# Designing an antibody Fv against a Nannocystis DUF3892 protein

The target is a DUF3892 domain-containing protein from Nannocystis.

Target sequence: MIEKLPPGTFDRMSLYYITHATTESGAVTKLKASQDVRTALGQVMTKADMIRLLEHGHHGAETWHAGKSAPVRVIDGRYLRSDANDTRADNLGDLPPV

Starting Fv, with each chain numbered sequentially: VH: EVQLQQSGPELVQPGASVKISCKTSGYTFTDRAMHWVKQSHGKSLEWIGGIDPYFDTISYKQSFKDKATLTVDKSSSTAYMELNSLTSEDSAVYYCATGRFQYWGQGTLVTVSA VL: DILLTQSPAILSVSPGERVSFSCRASQSVRSYLHWFQQRINGSPRLLIEYASSLASGIPSRFSGSGSGTDFTLTINSVESEDIADYYCQQWFGNPYTFGSGTKLEIK

The two are predicted to dock like this:
Amino acid sequence: MIEKLPPGTFDRMSLYYITHATTESGAVTKLKASQDVRTALGQVMTKADMIRLLEHGHHGAETWHAGKSAPVRVIDGRYLRSDANDTRADNLGDLPPV
Amino acid sequence: EVQLQQSGPELVQPGASVKISCKTSGYTFTDRAMHWVKQSHGKSLEWIGGIDPYFDTISYKQSFKDKATLTVDKSSSTAYMELNSLTSEDSAVYYCATGRFQYWGQGTLVTVSA
Amino acid sequence: DILLTQSPAILSVSPGERVSFSCRASQSVRSYLHWFQQRINGSPRLLIEYASSLASGIPSRFSGSGSGTDFTLTINSVESEDIADYYCQQWFGNPYTFGSGTKLEIK
Repeated sequence: MIEKLPPGTFDRMSLYYITHATTESGAVTKLKASQDVRTALGQVMTKADMIRLLEHGHHGAETWHAGKSAPVRVIDGRYLRSDANDTRADNLGDLPPV
Repeated sequence: EVQLQQSGPELVQPGASVKISCKTSGYTFTDRAMHWVKQSHGKSLEWIGGIDPYFDTISYKQSFKDKATLTVDKSSSTAYMELNSLTSEDSAVYYCATGRFQYWGQGTLVTVSA
Repeated sequence: DILLTQSPAILSVSPGERVSFSCRASQSVRSYLHWFQQRINGSPRLLIEYASSLASGIPSRFSGSGSGTDFTLTINSVESEDIADYYCQQWFGNPYTFGSGTKLEIK
């Protein structure tokens, strides 16, 4: 069973780092995210869980790989992208699989 | 088809309170936070605060912490903002807006008369 | 509070011209900056989210660029319906803040 991330707050932006993503047929099916890439174990969640979290409007997400990050956007309420491209498909770059 | 319908304009006396409603439709109410924004005549927009009906979290800009109270009624998919102890400086248009500011209400004019 | 400074206060252009709006933040907001249009007597309308992502239903003549502290909204060929006030807004820091706005007029 996939655990959900803790709820964020409005007191500061809740920023999540996506460190791993599994794709199947070009679509992200699950990912691993953490609020602190330095301390530990991220939570595994579905793409839909991450989209729902981001749609609340006071959470942000960025990819994290090899010390580099890029902001992640929700496209058309259904896709996650870390590039400046509005294509209706997922693209989180070259993250290792979950 | 997402709609945020705000309650009508208010003309009130100094010292009174007003409660503005923001009724939502076209989305699942608990899937998005709700923000409130003030726009005084001829001035820019000012964020008052926000409420998340799923996480039950509320945040206020510090200057509004003693002025505004945000609540929700999940059963009616409605958000509320109450403004207390009104003065002429509270005269403004007040907006509700969804979590990423994608959808806005039509605004509620509050006029505080002498 | 993160201050957003918009310049100029008023832009006056002819139809078909390219126009750019400037927004400068007092500290980095990374890419967590939105642009809004507000027509007279209207509600704000989201144009650009995440500094450069065109919001749903917004014409492609609008674009956004920048990150960190310097941001630009561009209309590549102004139409008469674009007469409005334009605001930037950051949501990186609490409280969220808006710029002072730029009024677009058509000559």

All structures and binding outcomes here are computed predictions, and none has been checked by experiment.

## The loops around target His56 and Glu62

The first candidate changes VH Asp52 to Pro. Its predicted binding falls far short of the incumbent, the best design so far, which here is the starting Fv. VH Asp52, in CDR-H2, hydrogen-bonds to and packs against the target's His56 and His58. Proline cannot make those side-chain hydrogen bonds and also constrains the backbone. Either effect could explain why no reliable complex emerges.

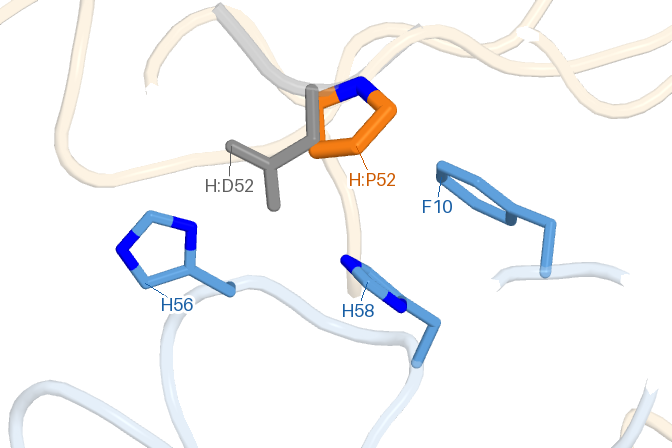
VH Asp52 to Pro beside Phe10, His56 and His58, with the old side chain in gray, the new in orange and target residues in blue. Dashes in these pictures mark polar contacts in a single prediction; some don't hold up in repeat predictions, and the text doesn't count them.

With VH Asp31 to His and VL Tyr32 to Leu, the binder is predicted to grip the target far worse. VH Asp31 forms a salt bridge with target Arg52, while VL Tyr32 packs on target Met13 and hydrogen-bonds to Glu62. The mutations remove both the negative charge and the hydroxyl, and the binder's placement becomes uncertain. Either loss might be responsible.

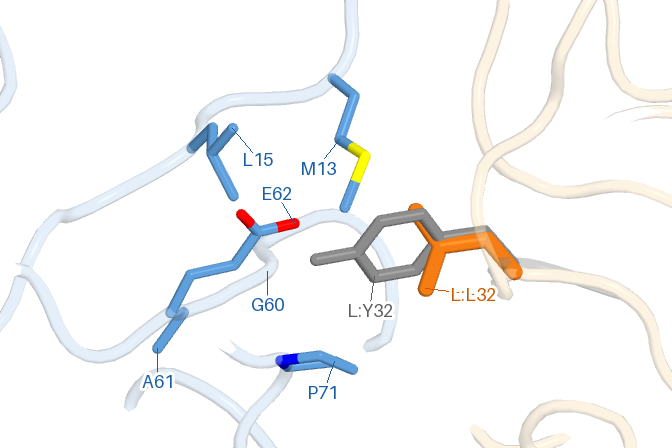
VL Tyr32 to Leu, overlaid on the incumbent's pose near target Met13, Glu62 and Pro71.

With VH Phe55 to His and VH Gly99 to Gln applied, predicted binding is greatly reduced. VH Phe55 lies against target Pro7, His56 and His59, and histidine offers a smaller, more polar ring. VH Gly99 only grazes target His56 and Gly57, but that does not guarantee room for a side chain. With no dependable structure, crowding remains a guess.

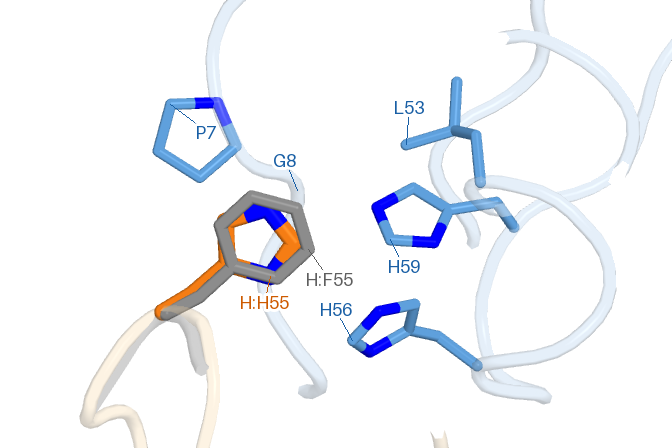
VH Phe55 to His, overlaid on the incumbent's pose near target Pro7, His56 and His59.

Next come VH Asp52 to Met, VH Tyr54 to Glu, VL Ser31 to Lys and VL Asn94 to Phe. The predicted hold on the target loosens sharply. The original VH pair contacts target His56, VL Ser31 touches target Pro71, and VL Asn94 hydrogen-bonds to the backbone of target Phe10 and Asp11. Methionine and phenylalanine cannot reproduce the polar contacts, but so many changes leave no single culprit for the unresolved pose.

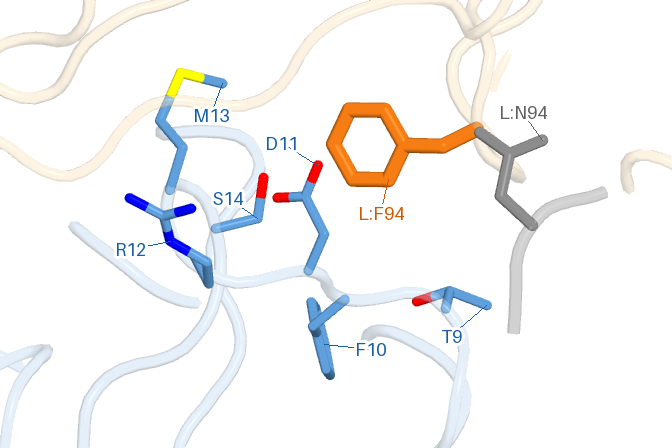
VL Asn94 to Phe beside target Phe10, Asp11 and Arg12.

The candidate with VH Ala33 to Ser and VH Gly99 to Met underperforms the incumbent by a wide margin in predicted binding. VH Ala33 packs on target Phe10 and shares a backbone hydrogen bond with His56, a bond serine could in principle keep. No trustworthy pose is found. This second setback involving VH Gly99 suggests limited space there, although neither candidate tests that position alone.

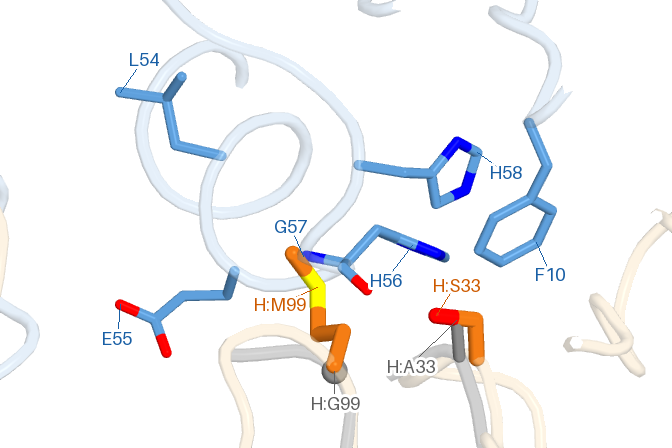
VH Ala33 to Ser and VH Gly99 to Met, overlaid on the incumbent's pose near target Phe10, His56 and Gly57.

With VH Tyr54 to Arg and VL Ser31 to Val, the modelled grip is much worse, and the complex is again poorly defined. The original residues pack on target His56 and Pro71, respectively. Arginine exchanges an aromatic ring for a positive charge near target Lys4 and Arg52, which may be unfavorable. The branched valine could also contribute.

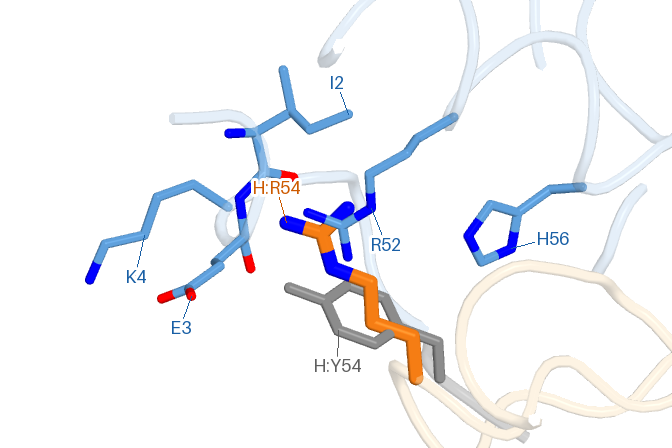
VH Tyr54 to Arg near target Lys4, Arg52 and His56.

## CDR-H2 and the surface around target His58

With VH Gly50 to Trp applied, predicted binding is enhanced. The glycine hardly reaches target Phe10, whereas the indole ring packs on His58, plausibly filling unused space. Neighboring contacts shift too. VH Ala33, His35 and Ser59 lose their packing on target Phe10, VH Gln102 gains a hydrogen bond to target Glu55, and VL Phe92 packs on target Arg12. The improvement comes despite VL Arg30 now lying near that same positively charged arginine. This candidate becomes the incumbent.

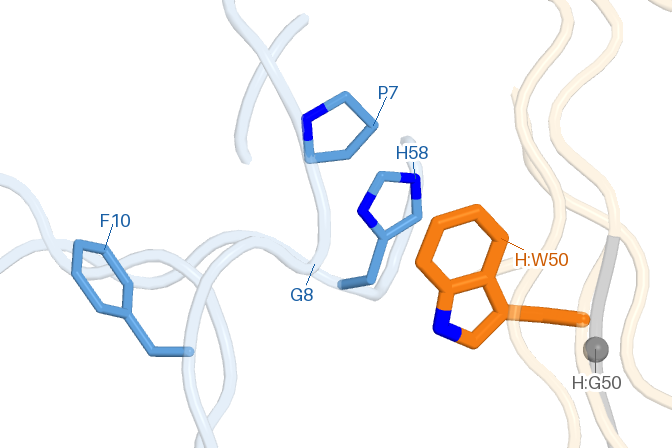
VH Gly50 to Trp beside target Phe10 and His58.

With VH Arg32 to Asn, VH Ala33 to Tyr, VH Trp50 to Ala and VH Phe55 to Trp, the predicted hold becomes much looser. This set gives up the VH Arg32 salt bridge to target Glu55 and the new ring against His58. It also adds bulk at VH Ala33 and Phe55, both already in contact with target His56. No convincing arrangement emerges to distinguish lost contacts from crowding.

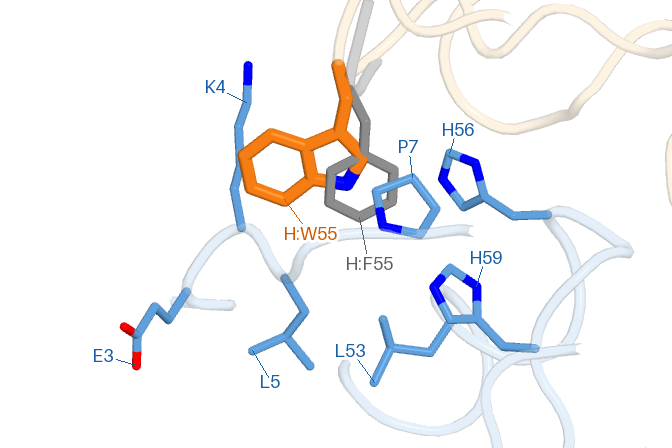
VH Phe55 to Trp, overlaid on the incumbent's pose near target Lys4, Leu53, His56 and His59.

## CDR-L1, CDR-H3 and the target's glutamates

The VL Tyr32 to Gly candidate is predicted to bind far less well than the incumbent. The tyrosine packs on target Met13 and Glu62 and hydrogen-bonds to that glutamate. Glycine removes the entire side chain, and the binder has no clear placement. Because this mutation stands alone, it shows directly that the model depends on the tyrosine, probably for both its ring and its hydroxyl.

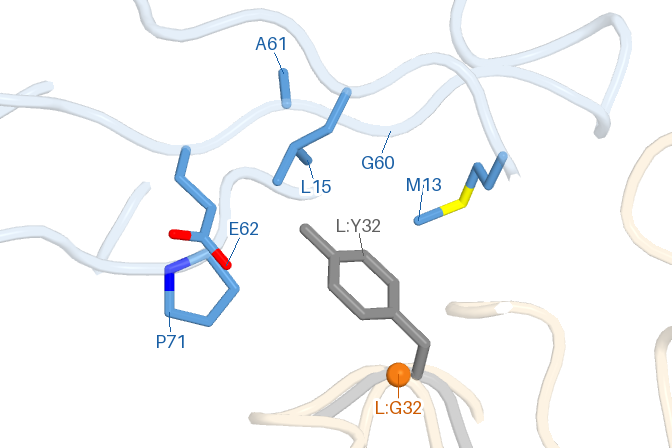
VL Tyr32 to Gly near target Met13, Ala61 and Glu62.

With VH Ala33 to Ser and VL Arg30 to Gly, the computed grip is far worse. Here the new contacts can be read. The serine keeps the backbone bond to target His56 and adds hydrogen bonds to that residue's backbone and to His58. The glycine escapes the like charge of target Arg12 but forfeits the salt bridge to Glu62. VH Phe55 and VL Trp91 also leave target His59, and VL Asn94 loses its bond to target Phe10. The added hydrogen bonds apparently cannot offset these losses.

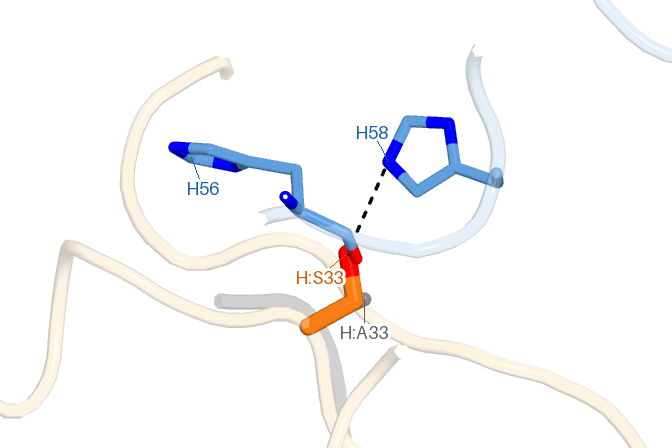
VH Ala33 to Ser beside target His56 and His58.

With VH Thr57 to Leu and VH Arg100 to Ser applied, expected binding is heavily reduced. The threonine packs on target Pro7, and the arginine, in CDR-H3, forms a salt bridge with Glu55 on the target helix. Serine offers neither the reach nor the charge. That is a plausible reason for the uncertain pose, though the larger leucine may share the blame.

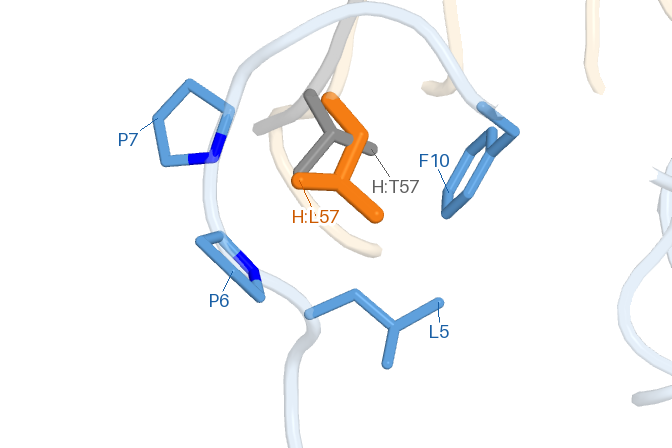
VH Thr57 to Leu near target Pro6, Pro7 and Phe10.

The next candidate combines VH Trp50 to Phe, VH Asp52 to Asn, VH Arg100 to Lys and VL Arg30 to Lys. Its predicted hold loosens greatly. Each mutation is conservative, but together they alter the partners of target His56, His58, Glu55 and Glu62. Small changes in reach and hydrogen bonding may add up. Without a credible complex, none can be judged individually.

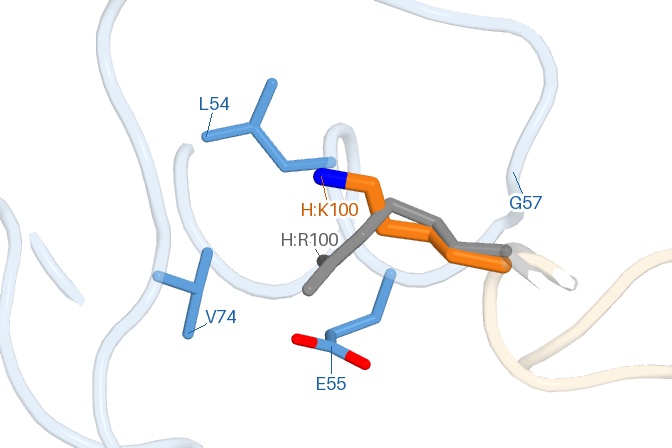
VH Arg100 to Lys, overlaid on the incumbent's pose near target Leu54, Glu55 and Gly57.

## CDR-L2 and the surface around target Arg73

The candidate with VH Tyr54 to Trp and VL Tyr50 to Ile outperforms the incumbent in predicted binding. The larger VH ring stays on target His56 and trades Lys4 for Arg52. The VL tyrosine packs only on target Arg73, while the isoleucine also meets Pro71, and its backbone hydrogen-bonds to Arg73. A compact side chain may let CDR-L2 settle closer, consistent with a new bond from VL Ser52 to target Arg73. VL Asn94 loses its bond to target Phe10. Both mutations carry forward, and their contributions cannot be separated.

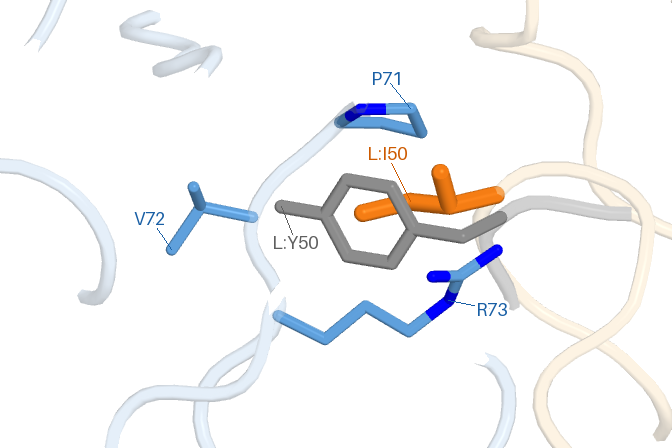
VL Tyr50 to Ile beside target Pro71, Val72 and Arg73.

With VL Ile50 to Phe and VL Ser53 to Trp, the binder is predicted to grip far worse. The tryptophan extends the serine's contact with target Arg73 to Ser82, Asp83 and Ala84. The phenylalanine still packs on target Pro71 and Arg73 but loses the backbone hydrogen bond. VL Ser31 also leaves target Pro71, and VH Arg100 no longer packs on target Glu55. Two large rings may fit poorly together here, though the contacts do not fully explain so large a drop.

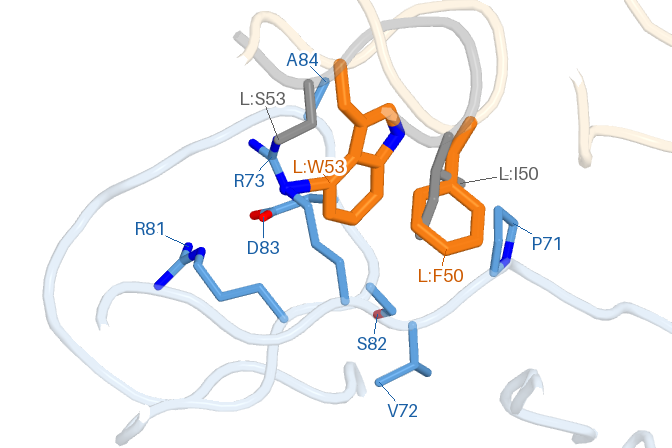
VL Ser53 to Trp and VL Ile50 to Phe near target Pro71, Arg73, Ser82, Asp83 and Ala84.

With VH Asp52 to Ser, VH Arg100 to Lys, VL Ser53 to Trp and VL Ser56 to Val applied, predicted binding is enhanced. VH Ser52 keeps the hydrogen bond to target His56 but not the one to His58. VH Lys100 trades the Glu55 salt bridge for hydrogen bonds to the backbone of target Leu54 and His59. VL Trp53, now beside Ile50, covers target Pro71, Arg73 and Ser82 to Ala84. VL Val56 reaches target Asp86, where the serine had no lasting contact.

CDR-H1 gains backbone bonds around target Glu55 and His56, while VH Trp50 leaves His58. VH Lys100 and VL Trp53 have each appeared in a much poorer candidate, so their value seems to depend on their companions. All four mutations are kept, and none can be credited alone.

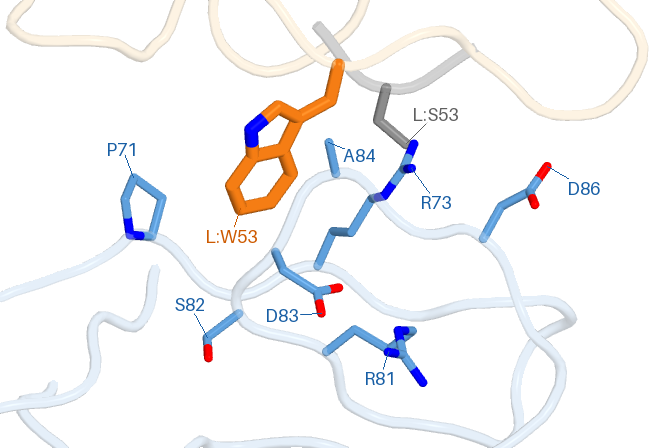
VL Ser53 to Trp near target Pro71, Arg73, Ser82, Asp83 and Ala84.

## The interface as a whole

That last candidate is the best overall, with a confidently modelled interface and far better predicted binding than the starting Fv. It carries VH Trp50, Ser52, Trp54 and Lys100, together with VL Ile50, Trp53 and Val56.

Final Fv: VH: EVQLQQSGPELVQPGASVKISCKTSGYTFTDRAMHWVKQSHGKSLEWIGWISPWFDTISYKQSFKDKATLTVDKSSSTAYMELNSLTSEDSAVYYCATGKFQYWGQGTLVTVSA VL: DILLTQSPAILSVSPGERVSFSCRASQSVRSYLHWFQQRINGSPRLLIEIASWLAVGIPSRFSGSGSGTDFTLTINSVESEDIADYYCQQWFGNPYTFGSGTKLEIK

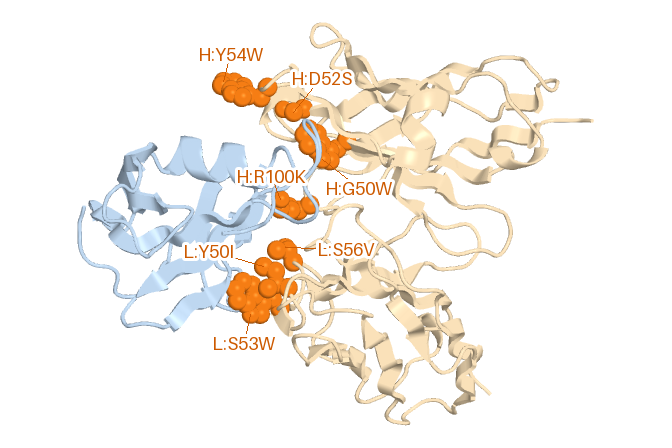
The final complex, with the target in pale blue, the binder in pale orange and side chains that differ from the start as orange spheres.

The predictions favor a binder that surrounds target His56. The CDR-H1 backbone supplies hydrogen bonds, VH position 52 suits a small polar residue such as serine, and VH Trp54 and Phe55 provide rings against target His56 and Arg52. Tryptophan at VH position 50, which finally rests on target Gly57, is the only mutation shown to help on its own. A long, positive side chain at VH position 100 suits the end of the target helix.

On the light chain, the predictions favor VL Tyr32 against target Met13 and Glu62, with VL Arg30 pairing with that glutamate and VL Asn94 bonding to the backbone of the target's Phe10 loop. Around target Pro71 and Arg73, they prefer a compact hydrophobe at VL position 50 beside tryptophan at 53, with valine at 56 reaching target Asp86.

The clearest changes to avoid are proline at VH position 52 and glycine at VL position 32. On evidence from combined mutations only, the predictions also disfavor long side chains at VH position 99, charged residues at VH position 54, loss of the positive charge at VH position 100 or VL position 30, and phenylalanine at VL position 50 alongside VL Trp53.